Remodelling a nanobody interface on a RelE/ParE family toxin from Prevotellaceae

The target is a type II toxin-antitoxin system toxin of the RelE/ParE family, from Prevotellaceae, and the binder is a nanobody of 113 residues. The site sets a mixed chemical problem. At its center lie two adjacent phenylalanines, which call for greasy or aromatic partners. Around them sit acidic and basic side chains close together, so a charge that suits one neighbor may trouble the next. Loops and the chain end also expose backbone groups that can be reached by hydrogen bonds. A good binder has to cover the greasy center and still satisfy this polar rim. Structures and outcomes alike are computed here, not measured, and experiments could tell a different story.

Target sequence: MELRWLPFASEQLRADMQYVVDNFGEITAKKSLRRILDKVNELRKNPDIGIWDKKFSSDGIKVRHLNIGPNMVFYLIDRYEVVVIAVMHCKQSSYVINRAIRYALKNFFES
Starting nanobody sequence: DVQLQASGGGSVQAGGSLRLSCVASQNLDDFSILGWYRQVPGSQRERVALIYRTYKDYAGSVEGRFTISRDNAKNSIYLQMNNLKPEDSAVYYCRARDRHIYWGQGTQVTVSS

Folding the sequences together gives this model.
């Protein structure tokens, strides 16, 4: 399957990696980024490995996420591609995560 | 090659109704996102309605007045437009997405007061 990153998700990843640079240094940030990108790339061959998110899945929309260290990478499986819609931190509240995912779904529909 | 052919535009008085049709050259299940956009001269195209599987969404300015639907047997998507207002006057375009974005040629809707 093809892999596509929505701009919102790419910016979230950039911001998360900048936080890691600022607090833990560039070497740690590069290792973290590589680990995230490698794991997300596995979705091209094995798109079903993520945890199914029932609460965001409705009307034929199926949302899944990967846990990669402290990062949650949310994606959906479309007919031809895996689409990464959001990158969240595991310490964010359920309220913040829910709002971000609904915003990310809107971005997908408008892409 | 994907082709989308929009039709059903025309002139109508405010409060009237029109139904737009868009015929795809292939099965609608080959696409992920289907929708209608509109454009007035000098402005960017704006989303009017979309459908993804069973999910439907509408621009706030048309919600409650417009309905998007599909008929897979006819490879067609529709926009039922009720209670039309002069501000609904525009060229309406159907749009389909798979890995690529495809546009119809557009159909003019003119609503007179």

Residues are numbered sequentially along each chain, not by an antibody scheme. The greasy center is F108 and F109 of the target, with I61 nearby; the rim includes D78, R79, Y80, E110 and the loop around G60. In the starting model, binder CDR1 and CDR2 cover the phenylalanines with I33, L50, Y52 and Y55, while CDR3 reaches Y80 and S111. Each round below alters the template, meaning the best design so far, and a swap is carried forward only if the result is favored over it.

Round 1 makes the swap L50K in CDR2. The variant is predicted to bind much worse, and the template stays as it was. In the template, the L50 side chain rests against target F109. With lysine there, the model no longer settles on a trustworthy placement, so no new contact can be read. The likely reason is that a charged chain is a poor partner for the phenylalanine ring.

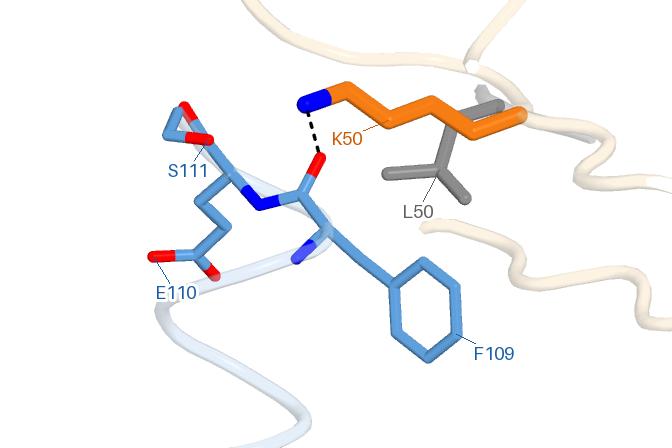
Close-up of L50K near target F109, E110 and S111, with the old side chain in gray, the new one in orange and the target's residues in blue. In every panel, a dashed line is a polar contact in that particular model; the description keeps to bonds found in a majority of the models.

Round 2 turns to the edge of CDR2 with D57E. The calculation sees practically no difference, and the template is kept. D57 has no steady contact with the target, and the longer glutamate gains only a glancing touch on F109. Both side chains are acidic, so the swap changes reach but not charge, at a position that appears to carry little of the interface.

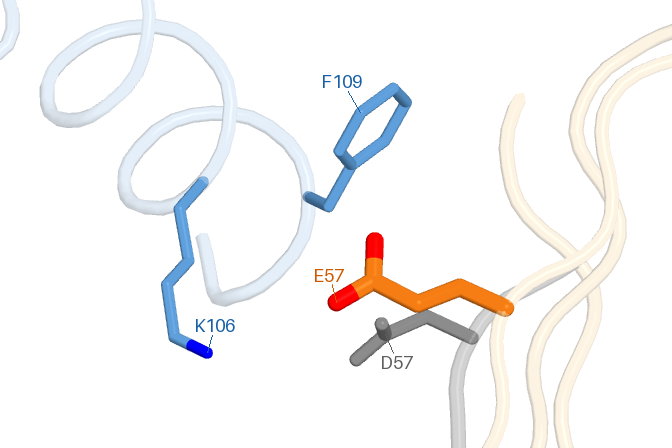
Close-up of D57E near target K106 and F109.

Round 3 tries D29S in CDR1. The modelled interface is neither better nor worse, and D29 remains in the template. The contact here is a hydrogen bond from the binder's own backbone to target R79, and it is present with either residue. That probably explains the tolerance: the side chain can change while the backbone keeps its partner.

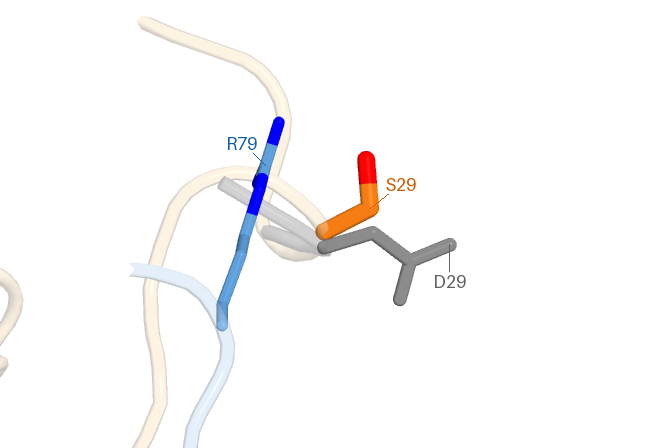
Close-up of D29S near target R79.

Round 4 replaces a CDR3 arginine through R97Y. This variant is predicted to bind worse, and it is not carried forward. R97 lies against target S111 but also sits close to R4, a like charge that might seem worth removing. Tyrosine removes it, yet the model finds no reliable placement for the new side chain. The contacts do not explain why the arginine is preferred.

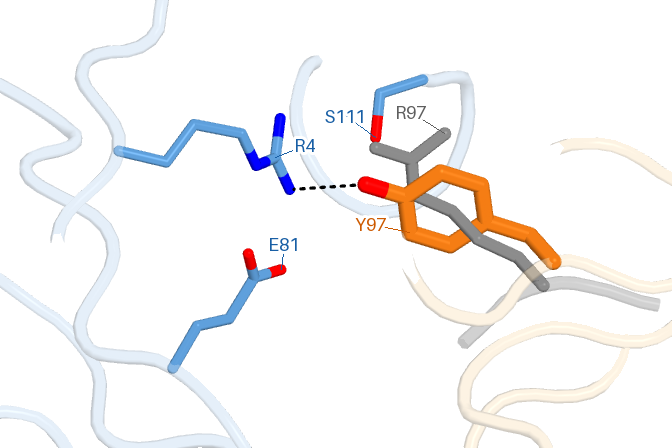
Close-up of R97Y near target R4, E81 and S111.

Round 5 returns to CDR2 with L50R. The swap is strongly disfavored by the calculation, so leucine stays. As with lysine, the contact with F109 is replaced by no dependable pose at all. Target E110 is close by, but any attraction to it does not rescue the variant. A positive charge seems unsuited to a position that faces an aromatic ring.

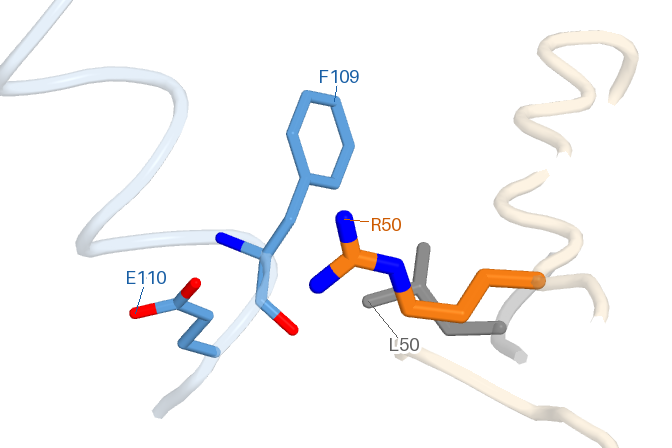
Close-up of L50R near target F109 and E110.

Round 6 combines D29V in CDR1, Y52V in CDR2 and R97S in CDR3. Together they make the modelled interface deteriorate badly, and the template is unchanged. Y52 touches I61, F108 and F109 and hydrogen-bonds to D78; D29 offers its backbone to R79; R97 rests on S111. None of the three replacements has a trustworthy placement. Valine is smaller than tyrosine and has no hydroxyl, which may well contribute, but the loss cannot be assigned to one swap.

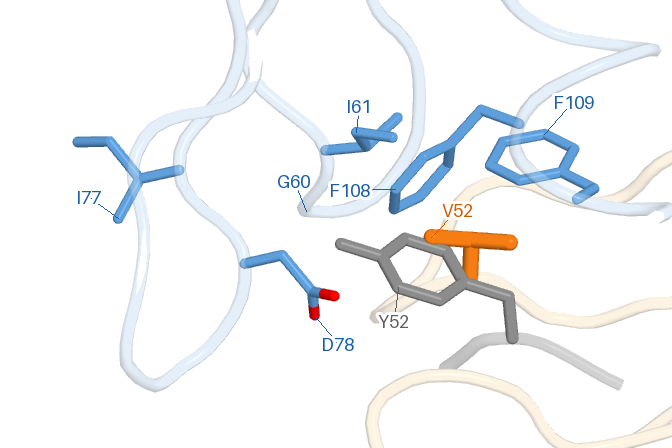
Close-up of Y52V near target G60, I61, I77, D78, F108 and F109.

Round 7 makes the swap D98G in CDR3. The variant is predicted to bind better and becomes the new template. D98 lies against the target's Y80, whereas the glycine, having no side chain, shows no steady contact. The improvement therefore comes despite a contact being lost, and the contact list does not account for it. One possible reading is that an acidic side chain is simply unwelcome here.

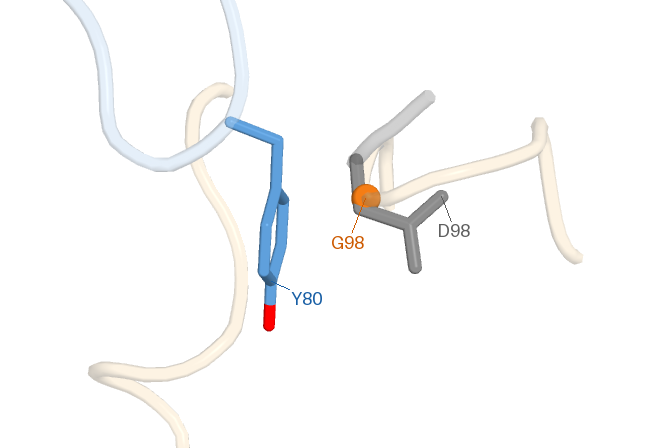
Close-up of D98G near target Y80.

Round 8 works on CDR2 with R53N. The swap is favored by the calculation, and N53 joins G98 in the template. R53 reaches the backbone of G60 with its side chain and forms a salt bridge with D78. Asparagine keeps the G60 bond and the close fit against that glycine, but exchanges the salt bridge for a hydrogen bond to R79. Nearby, the T54 side chain now bonds to the backbone of G60, and the F31 backbone to R79, while the salt bridges from D30 to R79 and from R47 to E110 disappear. A shorter, neutral, polar side chain may simply suit this crowded loop better than a long charged one.

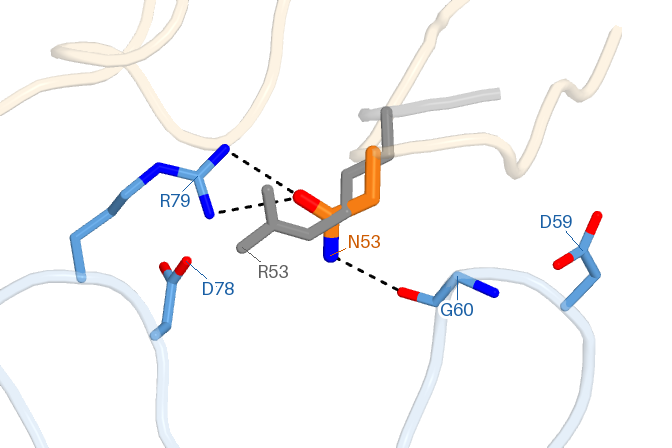
Close-up of R53N near target D59, G60, D78 and R79.

Round 9 brings together D29Y and I33V in CDR1 and K56I in CDR2. The result is about level with the template, which is retained. Y29 keeps the backbone bond to R79, V33 still lies against F108 and F109, and position 56 has no steady contact before or after. Elsewhere, R47 and R95 of the binder gain contacts with E110, while R47 loses its bond to the F109 backbone and R97 its bond to the S111 backbone. The main contacts survive, in keeping with the unchanged prediction, though opposing small effects could be hidden in the set.

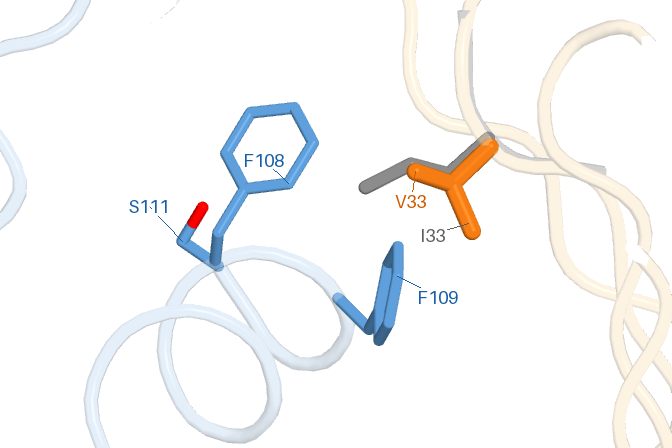
Close-up of I33V near target F108, F109 and S111.

Round 10 joins S32R in CDR1, Y52F in CDR2 and G98A in CDR3. The combination is predicted to bind far worse, and nothing is carried forward. In the template, S32 and Y52 both hydrogen-bond to D78, Y52 also covers I61, F108 and F109, and the backbone of G98 bonds to Y80. None of the new residues is placed with confidence. Phenylalanine keeps the aromatic ring but cannot make tyrosine's hydroxyl bond, which may matter; the arginine and alanine remain equally open to blame.

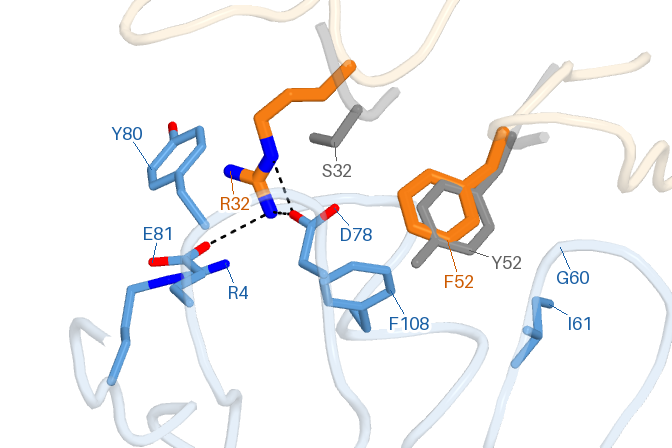
Close-up of S32R and Y52F near target R4, G60, I61, D78, Y80, E81 and F108.

Round 11 pairs S32L in CDR1 with L50H and Y55P in CDR2. The calculation rejects this set by a wide margin, leaving the template in place. The starting points are a hydrogen bond from S32 to D78, the contact of L50 with F109, and the ring of Y55 against I61 and F109. No reliable pose replaces them. Leucine cannot hydrogen-bond through its side chain, and proline has no aromatic ring, so several useful features go at once and their shares cannot be separated.

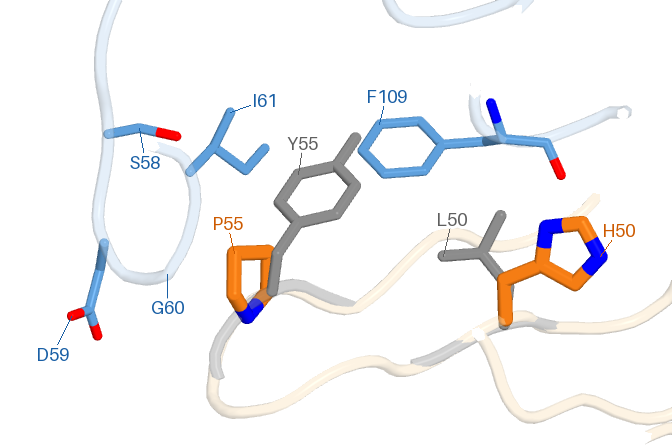
Close-up of L50H and Y55P, laid onto the earlier design's pose, near target S58, D59, G60, I61 and F109.

Round 12 trims a CDR3 side chain with I101V. The predicted binding is essentially the same, so the isoleucine stays for now. I101 has no steady contact with the target, and V101 only grazes S111. The R47 side chain loses its hydrogen bond to the backbone of F109, apparently at little cost. Exchanging one greasy, branched side chain for a slightly smaller one is a mild change in any case.

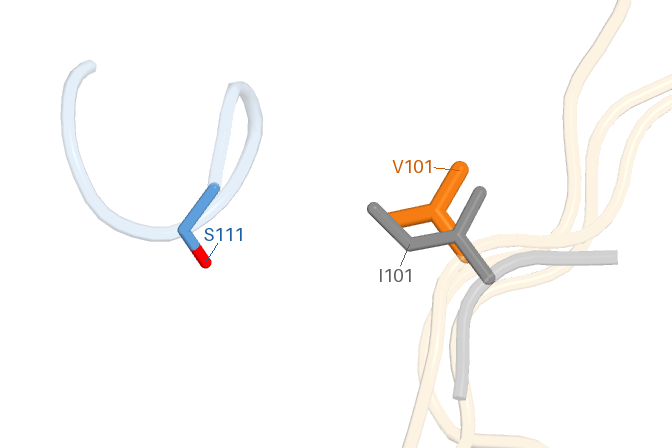
Close-up of I101V near target S111.

Round 13 groups I33V in CDR1 with G98M and I101V in CDR3. The modelled interface improves, and all three swaps enter the template. V33 keeps the contact with F108 and F109, the backbone of residue 98 still bonds to Y80, and V101 lightly meets S111. The R95 side chain gains a bond to the backbone of E110, while R47 loses its bond to the backbone of F109 and the like charges of binder R70 and target R79 are no longer close. I101V made no difference alone, and I33V appeared in a neutral set, so G98M is the likeliest source of the gain, though it has not been tested by itself.

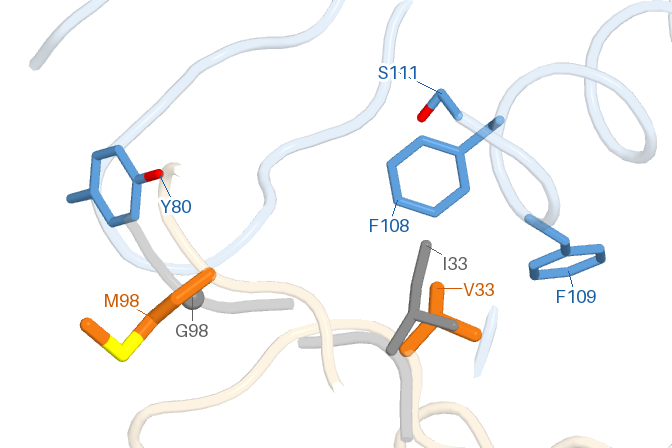
Close-up of I33V and G98M near target Y80, F108, F109 and S111.

Round 14 swaps the new CDR3 methionine for an acid, M98D. The variant is predicted to bind worse, and M98 is kept. The backbone bond from residue 98 to Y80 is gone, leaving only a slight touch. R97 picks up contacts with F108 and S111, but these evidently do not make up the difference. Along with the earlier gain from D98G, this suggests that a negative charge is poorly suited to the position.

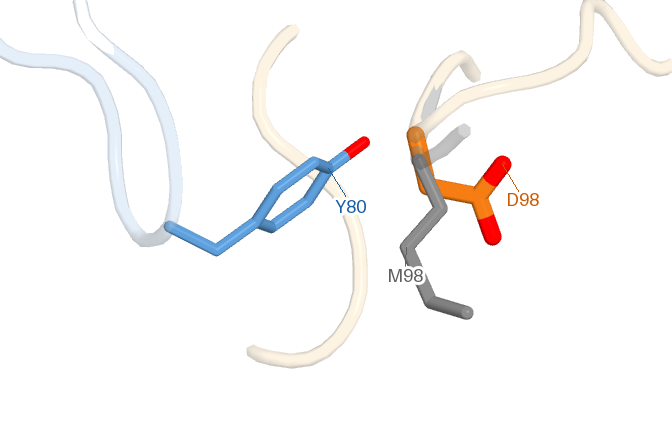
Close-up of M98D near target Y80.

Round 15 applies D29G and F31L in CDR1 with N53D in CDR2. The calculation strongly disfavors the trio, and the template holds. D29 and F31 both use their backbones to bond to R79, while the N53 side chain bonds to R79 and to the backbone of G60. The model gives no dependable placement for any replacement. The added acid at 53 would sit near target D78, a possible source of repulsion, but the set does not show which swap does the damage.

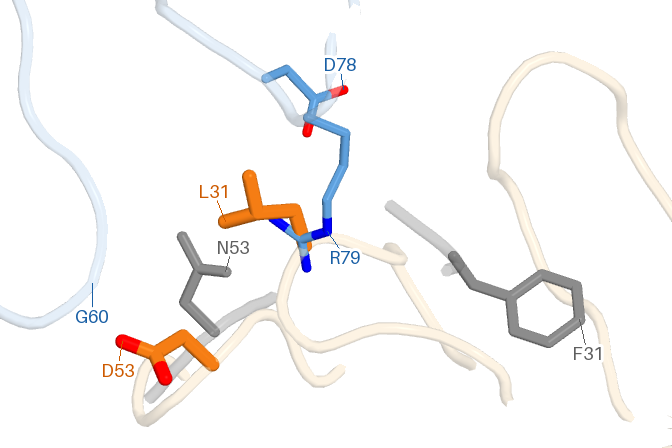
Close-up of F31L and N53D, laid onto the earlier design's pose, near target G60, D78 and R79.

Round 16 changes three CDR2 residues at once: L50F, Y52V and T54I. The prediction is far worse binding, and the template is not altered. L50 covers F109, Y52 spans I61, D78, F108 and F109 with a hydrogen bond to D78, and the T54 side chain bonds to the backbone of G60. All three contacts lose a trustworthy pose. Valine and isoleucine both lack the hydroxyl of the residue they replace, so lost polar bonding is a reasonable suspicion, but this round alone cannot divide the loss.

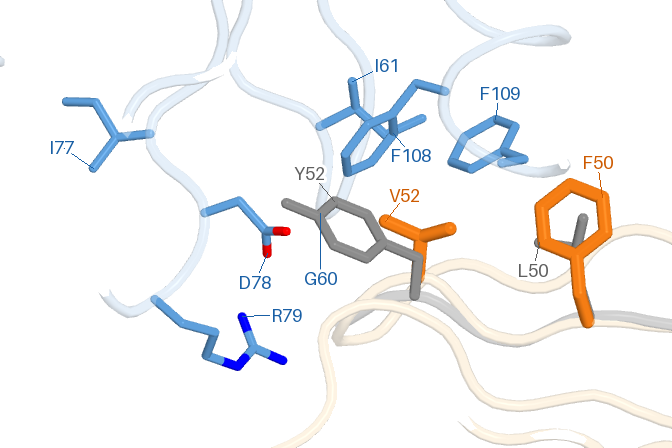
Close-up of L50F and Y52V, laid onto the earlier design's pose, near target G60, I61, I77, D78, R79, F108 and F109.

Round 17 shortens a CDR3 side chain with R95S. The modelled interface deteriorates severely, and the arginine remains. The R95 side chain hydrogen-bonds to the backbone of both E110 and S111, near the target's chain end. Serine, much shorter and uncharged, has no confident placement there. It probably cannot span the same distance, and because this is a single swap, the loss belongs to this position.

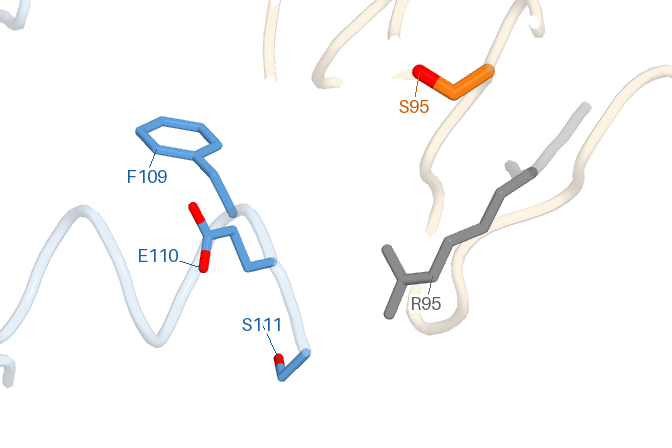
Close-up of R95S near target F109, E110 and S111.

Round 18 makes the swap L50F in CDR2, this time alone. It is predicted to bind about as well as the template, which therefore stands. Phenylalanine rests against F109 just as leucine does, and both are greasy side chains suited to an aromatic partner. The swap is thus an unlikely cause, by itself, of the heavy loss seen when it was joined to Y52V and T54I.

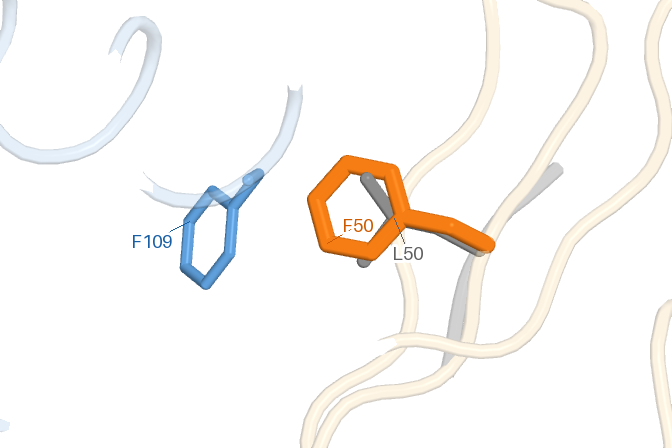
Close-up of L50F near target F109.

The best design overall is the template set in round 13, which carries I33V, R53N, D98M and I101V relative to the starting nanobody. It is predicted to bind far better than that start, and its modelled interface is a confident one. Whether it binds in reality is unknown.

Final nanobody sequence: DVQLQASGGGSVQAGGSLRLSCVASQNLDDFSVLGWYRQVPGSQRERVALIYNTYKDYAGSVEGRFTISRDNAKNSIYLQMNNLKPEDSAVYYCRARMRHVYWGQGTQVTVSS

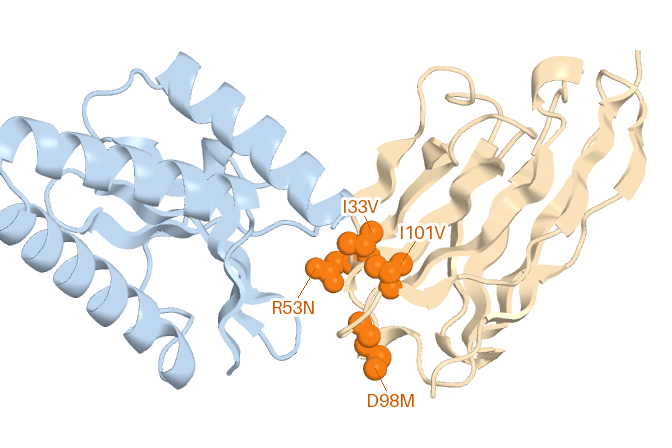
The whole final complex, with the target in pale blue, the binder in pale orange and the side chains that differ from the start shown as orange spheres.

Taken together, the predictions favor a binder that covers F108 and F109 with greasy and aromatic side chains and meets the rim with well-placed polar ones. Position 50 needs an uncharged, greasy residue: leucine and phenylalanine serve equally, while lysine and arginine are each strongly disfavored. Position 33 accepts isoleucine or valine against the two phenylalanines. Y52 is best left alone, since it joins aromatic contact with a hydrogen bond to D78 and every set that altered it fared far worse, though always with other changes present. S32, T54 and Y55 deserve similar caution, on the same incomplete evidence.

At position 53, a neutral asparagine that reaches G60 and R79 is favored over arginine; aspartate appeared only in a failing set, so its own effect is unsettled. In CDR3, R95 should keep its long side chain for the backbone of E110 and S111, and R97 is favored over tyrosine for reasons the contacts leave unclear. Position 98, beside Y80, should not be acidic; glycine is better, and methionine probably better still. Position 29 tolerates serine, in line with a contact made through the backbone, and positions 57 and 101 accept conservative changes with little effect. What to avoid, above all, is charge facing F109, acid beside Y80, and the loss of the long arginine that reaches the target's chain end.